Mutating a nanobody against a DUF2914 domain-containing protein

The target is a DUF2914 domain-containing protein from Myxococcota, possibly a single domain of it: MKSTRWIVMGLCLALSSTAFAEAAKGDVAAEVKAGTGVEKRAVVGEGTTFPAGTTVWVWSRVKGAEGSVKHVWKRDGNPVWTATLRVGSRLWSTQSRRTIPKAGAWEVDVQTADGASIGTIAFTVQ

The starting nanobody, numbered sequentially along its chain like the target, was: EVQLVESGGGLVQAGGSLRLSCVASGIDFSKSVLAWYRQPPGNERDWVATIDSEDSVEADSVKGRFTVSRDNAKNTLYLQMNSLEPEDTATYYCWDQNDEIWGQGTLVTVSS

Here is the predicted structure of the unmutated complex.
């Protein structure tokens, strides 16, 4: 699969109380979900609260970007891991995962390669 | 078993039009993310267009000339190609993003 150059601009709008995040600016946005798995590029076990020891999957549907995006995993507001993920067309689903052994507040920020946030999701581990 | 079968390719003069079809079986078609890619002779596959249940996007190189669409009742993905240029000569592939399955391809040759 070949990538083309991407157009990078995203704004993260204020989100409702749901687990979904969507940036509304320009042509670049991501829908973001968390769950206990991903099957055929769709989230399973979707939620925003998980038991300690869960492997949490973060899935994003990226529109308007090509090449790569990043999932920046943050615990209690601090970045702890960045996954760089291939985006093979301007409408593309991709995901990352992490086993989380201890309680905490988590956020995953979906960013373009240039660091612009295009969607987020927050979840807790209890 | 997932199967994607492309058709509609052929020889056409520059400025002409073709419509490609991709008939899918073994998938939940209306919920699938489906795409067209093309492989020009001697080159890698390039993305052409993608459609899902809510949106469609065509690559900038074909925007305004190619339109992706689908018919959920017939489990068929389409690519309408207008204003064809010799640079559009390629094997065109249907791709199912969810299952990561390719079709066999259909050859489009655009002569000047």
């Amino acid at each position: 699969m070949k990538s083309t150059r991407w157009i990078v601009m995203g704004l993260c709008l204020a989100l409702s109380s749901t687990a979904f995040a969507e940036a509304a600016k320009g042509d670049v946005a991501a829908e973001v979900k968390a769950g206990t798995g991903v099957e055929k590029r769709a989230v399973v076990g979707e939620g925003t609260t998980f038991p300690a020891g869960t492997t949490v999957w973060v899935w994003s549907r990226v529109k308007g970007a090509e090449g790569s995006v990043k999932h920046v995993w943050k615990r209690d507001g601090n970045p702890v891991w960045t996954a760089t993920l291939r985006v093979g067309s301007r409408l593309w689903s991709t995901q990352s995962r992490r086993t989380i052994p201890k309680a905490g507040a988590w956020e995953v920020d979906v960013q373009t390669a240039d660091g612009a946030s295009i969607g987020t999701i927050a979840f807790t581990v209890q | 078993e997932v199967q994607l079968v492309e058709s509609g390719g052929g020889l056409v003069q520059a400025g002409g039009s073709l419509r490609l079809s991709c008939v899918a079986s073994g998938i939940d078609f209306s919920k699938s993310v489906l795409a067209w890619y093309r492989q020009p002779p001697g080159n890698e596959r390039d993305w052409v267009a993608t459609i899902d249940s809510e949106d469609s996007v065509e690559a900038d190189s074909v925007k305004g000339r190619f339109t992706v669409s689908r018919d959920n009742a017939k489990n068929t993905l389409y690519l309408q190609m207008n204003s064809l240029e010799p640079e559009d000569t390629a094997t065109y592939y249907c791709w199912d993003q969810n299952d990561e399955i390719w079709g066999q391809g259909t050859l489009v040759t655009v002569s000047s």

All structures and binding effects described here were predicted by computation rather than measured.

The first variant made the mutation V57Y in CDR2 of the starting nanobody, which served as the baseline. V57 only grazed target residues K63, R90 and L91. The variant was predicted to bind more weakly. Tyrosine could in principle reach farther across these residues, but the complex could not be modelled reliably, so the cause remained unclear.

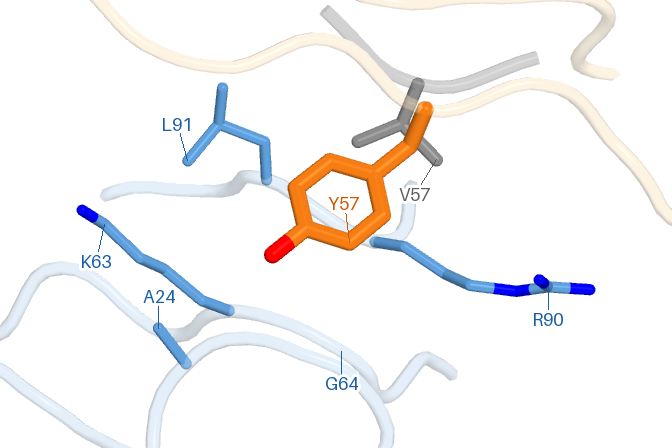
V57Y near target K63, G64, R90 and L91, with the old side chain in gray, the new one in orange and target residues in blue. Dashes in these pictures mark polar contacts in a single prediction; the description keeps to bonds found in a majority of the models.

T50V changed a CDR2 threonine that hydrogen-bonded to target S89 and packed against target L91. The predicted effect was negative, and the binding arrangement became uncertain. Valine has nearly the shape of threonine but lacks its hydroxyl, and losing that polar group may have mattered in this background.

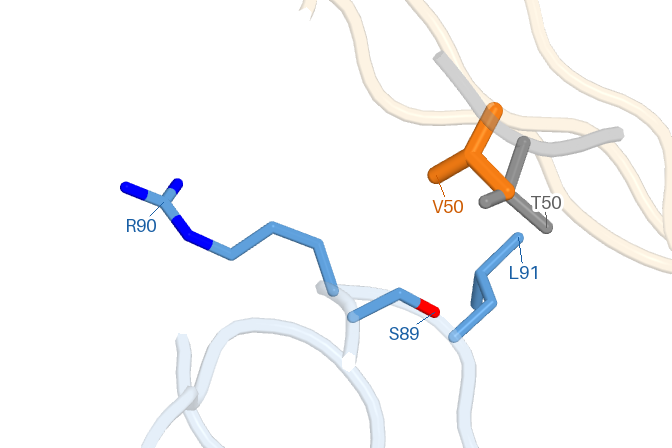
T50V beside target S89, R90 and L91.

Next came V33I/V57Y. V33, in CDR1, brushed target L91, while V57 lay at the edge of target K63, R90 and L91. This pair was predicted to bind more weakly than the baseline. No dependable structure emerged, and the extra carbon at position 33 apparently did not offset the tyrosine.

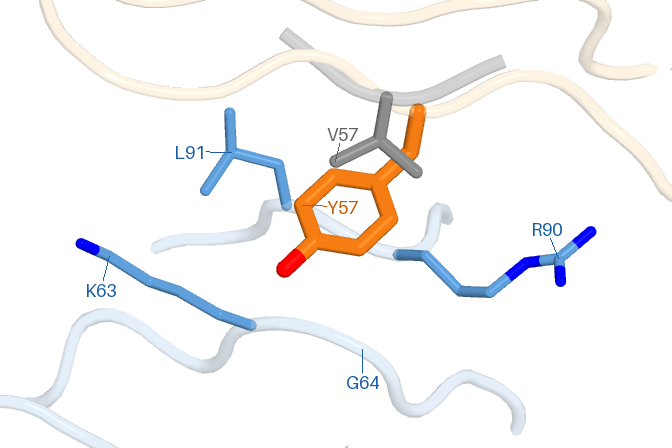
V57Y, from V33I/V57Y, with target K63, G64, R90 and L91.

D52R reversed the charge of a CDR2 aspartate that formed a salt bridge with target R61 and rested on target L91. Predicted binding became much weaker. The model did not settle on a position for the nanobody, plausibly because an attraction to R61 had turned into a repulsion between arginines.

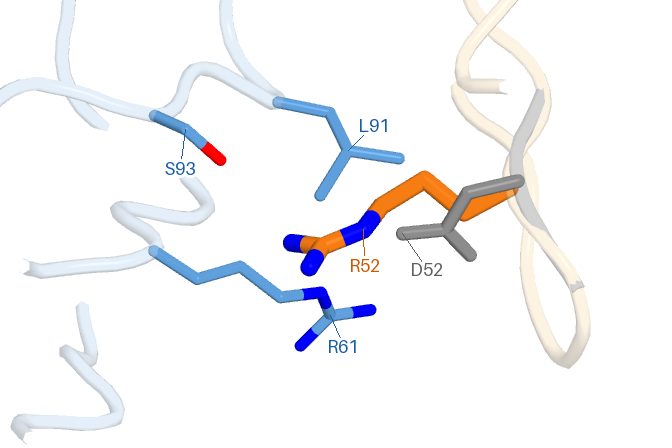
D52R overlaid on the baseline complex, near target R61, L91 and S93.

E54W/N98Y introduced aromatic rings into separate loops. E54 in CDR2 paired with target R61, and N98 in CDR3 lay against target K40 and hydrogen-bonded to its backbone. The predicted effect was strongly negative, with no trustworthy complex to inspect. Lost charge attraction or added bulk could have been responsible, and the mutations could not be judged separately.

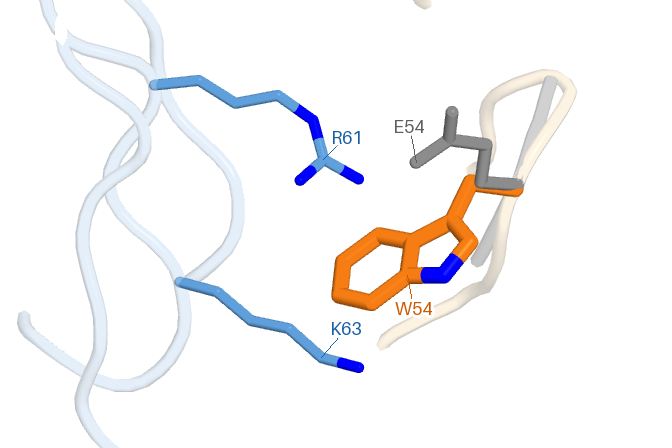
E54W overlaid on the baseline complex, beside target R61 and K63.

Q97Y/N98W changed adjacent CDR3 residues. Q97 made a backbone hydrogen bond with target R41, packed against R41 and W92, and hydrogen-bonded to the backbone of target L91 and S93; N98 contacted target K40. The variant was predicted to bind far more weakly, and its placement was unreliable. A glutamine amide can both donate and accept hydrogen bonds, a role tyrosine was unlikely to fill in the same space, though the tryptophan may also have interfered.

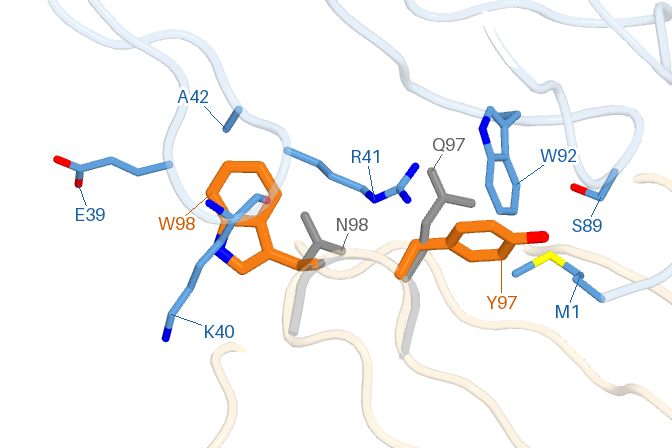
Q97Y/N98W overlaid on the baseline complex, around target K40, R41, S89 and W92.

V33I/N98G lengthened the valine that skimmed target L91 and removed the asparagine side chain next to target K40. This variant was predicted to bind more tightly and became the baseline. I33 lightly touched target S93, and G98 made only faint contact with target K40 and R41. The hydrogen bond from position 98 was gone, as was a salt bridge between binder D55 and target R61. These contacts did not explain the gain. Glycine may have allowed a more comfortable CDR3 turn, but this comparison could not apportion credit.

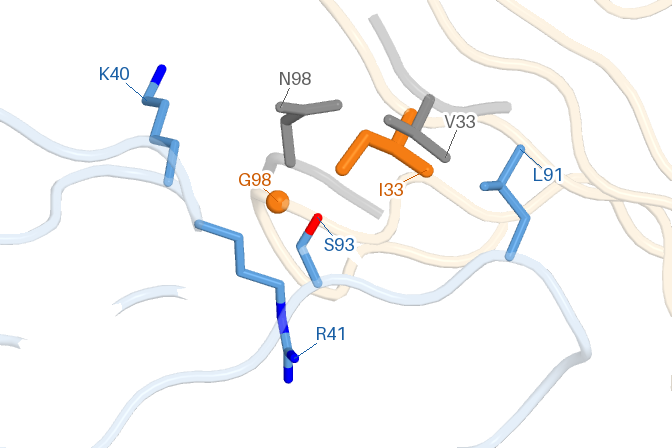
V33I/N98G with target K40, R41, L91 and S93.

D52S/D99E altered the aspartates that formed salt bridges with target R61 and K40, respectively. The predicted effect was large and negative. Although no clear binding mode emerged, serine could not have kept the charge pairing with R61, echoing D52R. Glutamate preserved the charge at CDR3 position 99, but its extra length may have been a poor fit.

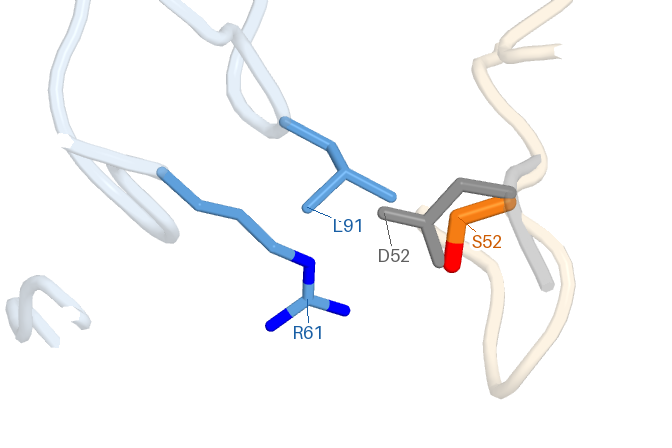
D52S overlaid on the baseline complex, next to target R61 and L91.

S56A removed the hydroxyl from a CDR2 serine that had only marginal contact with target L91. The predicted effect was positive, and the mutation joined V33I/N98G in the baseline. A56 had no consistent contact with the target. Elsewhere, binder D55 regained its salt bridge with target R61, while framework W47 stopped packing against target E66. The benefit was probably indirect, perhaps through the shape of CDR2.

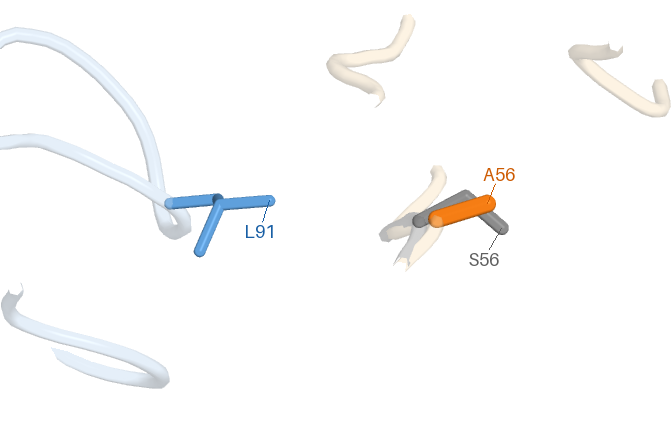
S56A near target L91.

V57Y was then made on this baseline, in which V57 packed against target L91. The variant was predicted to bind much more weakly. Its complex was too uncertain to reveal a cause, but the mutations accumulated so far had evidently not made tyrosine favorable as a lone addition.

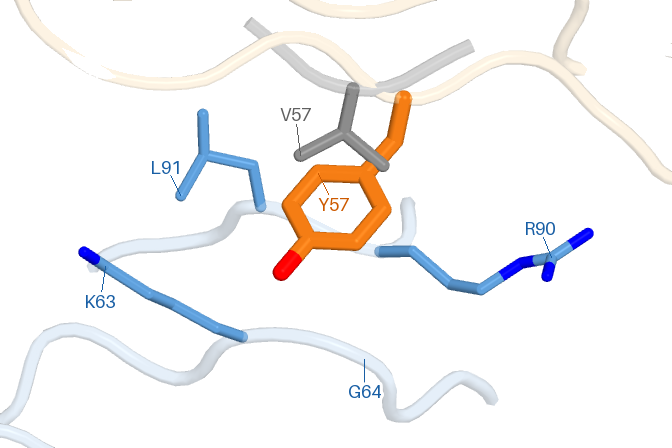
V57Y with target K63, G64, R90 and L91.

V57Q/D99Y replaced the valine on target L91 and the aspartate that packed and paired with target K40. Predicted binding fell sharply, and the nanobody could not be placed with confidence. Glutamine offered a polar group to a hydrophobic leucine, and tyrosine offered no negative charge to the lysine, so either mutation could have contributed.

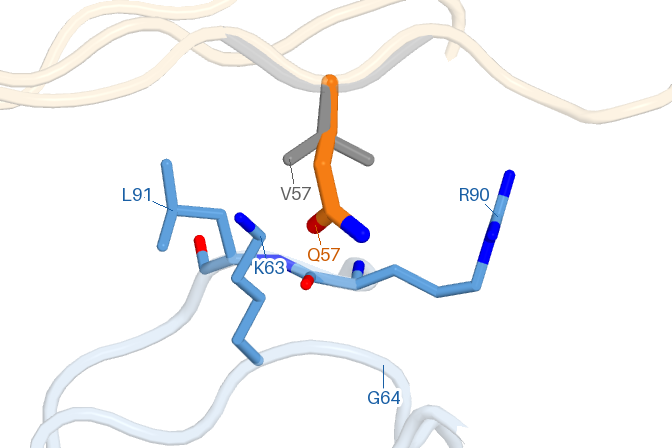
V57Q overlaid on the baseline complex, near target K63, G64, R90 and L91.

In D55R/Q97T, the first mutation replaced a CDR2 aspartate paired with target R61 and K63. The second shortened the glutamine that contacted target R41 and W92 and the backbone of L91 and S93. The predicted effect was strongly negative, leaving no credible arrangement. Arginine probably faced repulsion from the basic patch, and threonine may have been too short to reach the target backbone.

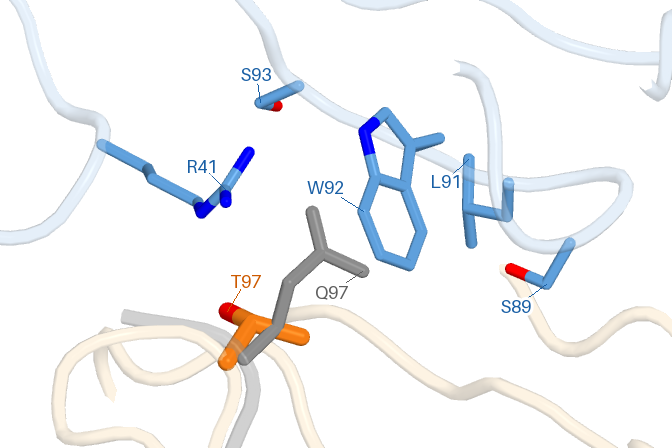
Q97T overlaid on the baseline complex, among target R41, L91, W92 and S93.

V57F substituted phenylalanine for the valine resting on target L91. This variant was predicted to bind far more weakly. Yet the ring packed against target K63, G64, R90 and L91, binder W47 regained target E66, and binder Q97 added a hydrogen bond to target S93. A like-charge approach between binder E54 and target E31 also disappeared. These apparently helpful changes did not account for the result, a reminder that more contact need not mean better predicted binding.

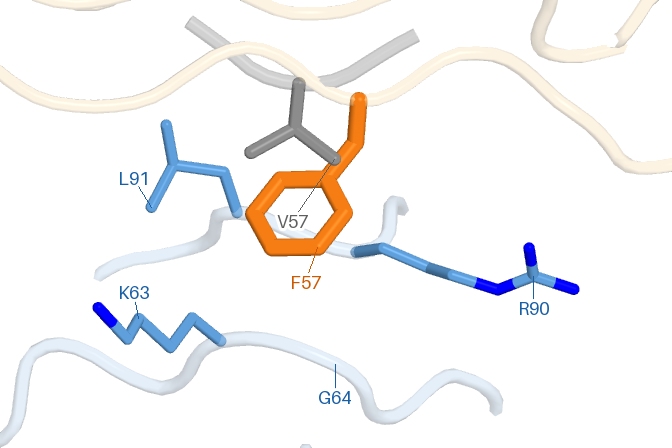
V57F beside target K63, G64, R90 and L91.

A59I enlarged a CDR2 alanine that just reached target R90. The predicted effect was negative. Isoleucine found no lasting contact with the target, so it seems to have added hydrophobic bulk without a partner, though the contacts gave no firm explanation.

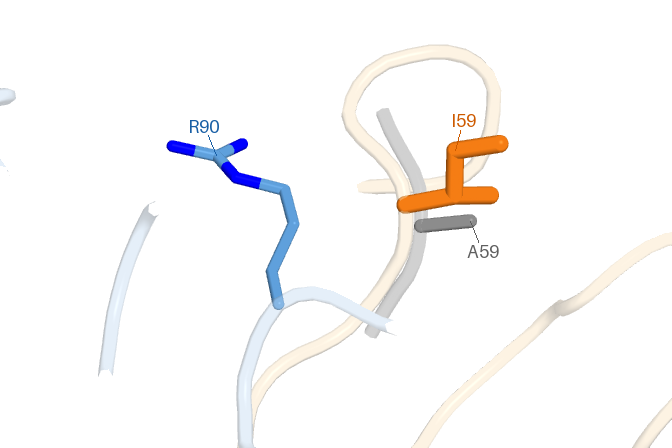
A59I near target R90.

V57Y/G98M changed the valine on target L91 and the glycine at the fringe of target K40 and R41. Much weaker binding was predicted, and the structure was unresolved. Because V57Y alone had already fared very poorly on this baseline, the result said little about methionine.

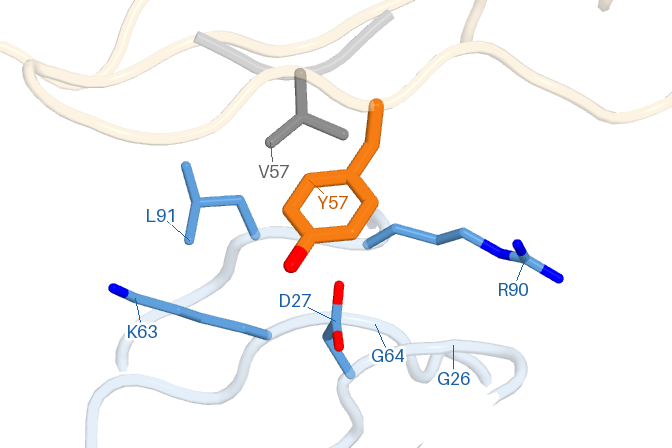
V57Y, from V57Y/G98M, with target K63, G64, R90 and L91.

T50Q/I51W enlarged neighboring CDR2 residues. T50 contacted target S89 and L91, whereas I51 scarcely met L91. The variant was predicted to bind far more weakly and gave no convincing complex. Glutamine may have been too long for the space beside L91, or tryptophan may have disturbed the base of the loop.

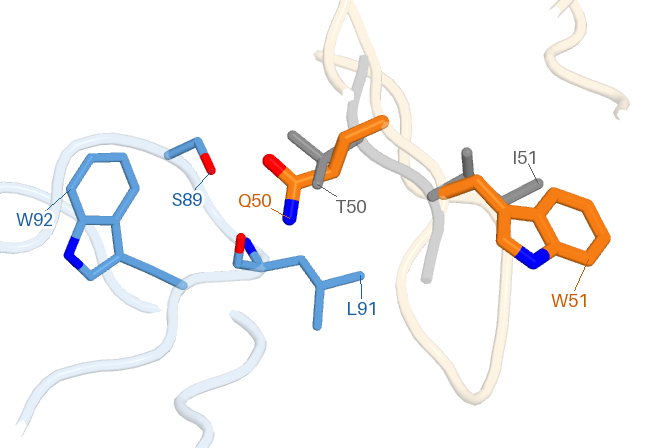
T50Q/I51W overlaid on the baseline complex, near target S89, L91 and W92.

G98N restored the original asparagine where glycine lightly touched target K40 and R41. The predicted effect was large and negative, even though N98 recovered its hydrogen bond to the K40 backbone and binder W47 again packed against target E66. This reversion isolated position 98 and showed that glycine mattered in this baseline. Its backbone freedom or small size was probably worth more than the hydrogen bond.

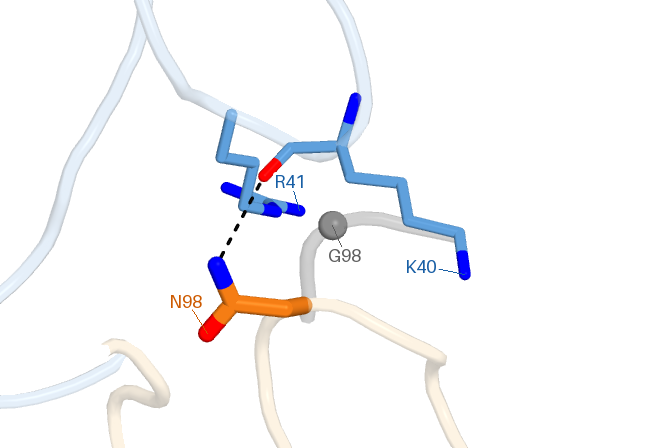
G98N beside target K40 and R41.

T50V/V57Y replaced the threonine that hydrogen-bonded to target S89 and the valine at position 57, both of which packed on target L91. The pair was predicted to bind more tightly and was carried forward. V50 kept the L91 contact without the hydrogen bond, and Y57 spread across target K63, G64, R90 and L91. Binder I33 now packed against target R61 and L91, and W47 hydrogen-bonded to target E66. In exchange, binder Y37 lost its hydrogen bond to the backbone of target G88, and binder E54 and D55 lost their salt bridges with target R61.

Each mutation had been unfavorable alone, which suggests cooperation: giving up the S89 bond may have let the interface shift to accommodate tyrosine. However, T50V was never tested alone on this baseline, so that remains an inference.

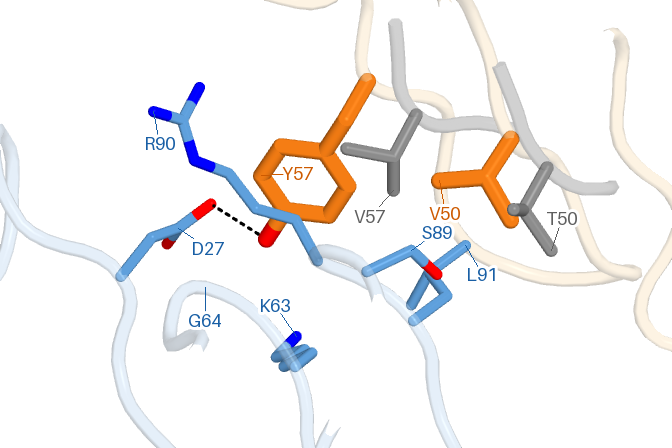
T50V/V57Y with target K63, G64, S89, R90 and L91.

The best design overall carried V33I/T50V/S56A/V57Y/N98G. It was predicted to bind much more tightly than the starting nanobody, with moderate confidence in the modelled interface. Its sequence was: EVQLVESGGGLVQAGGSLRLSCVASGIDFSKSILAWYRQPPGNERDWVAVIDSEDAYEADSVKGRFTVSRDNAKNTLYLQMNSLEPEDTATYYCWDQGDEIWGQGTLVTVSS

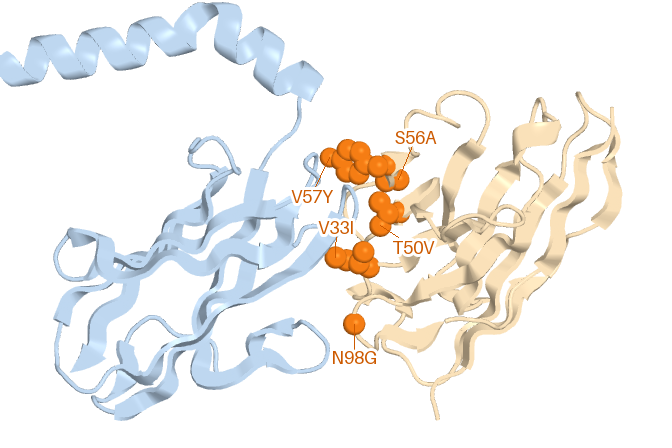
The final complex, with the target in pale blue, the nanobody in pale orange and side chains that differ from the start as orange spheres.

For this target, the predictions favor a hydrophobic center surrounded by acidic side chains. Binder I33, V50 and Y57 covered target L91, while I33 and W95 met target W92 and W47 lay against target E66, S89 and R90. Around them, binder D52 paired with target R61, D55 with K63, D60 with R90, D99 with K40 and E100 with R41. Glutamine at binder position 97 supplied hydrogen bonds to the target backbone at L91 and S93. W47, D60, W95 and E100 were never mutated, so their importance rests on modelled contacts alone.

The predictions also favor glycine at binder position 98 and alanine at 56, despite their minimal contact, and tyrosine at 57 only when accompanied by valine at 50. They argue against positive charges facing target R61 and K63, against replacing D52, and against isoleucine at 59. Variants that replaced Q97 or D99, or put large side chains at 51, 54 or 98, also fared poorly, although each carried a second mutation that may share the blame.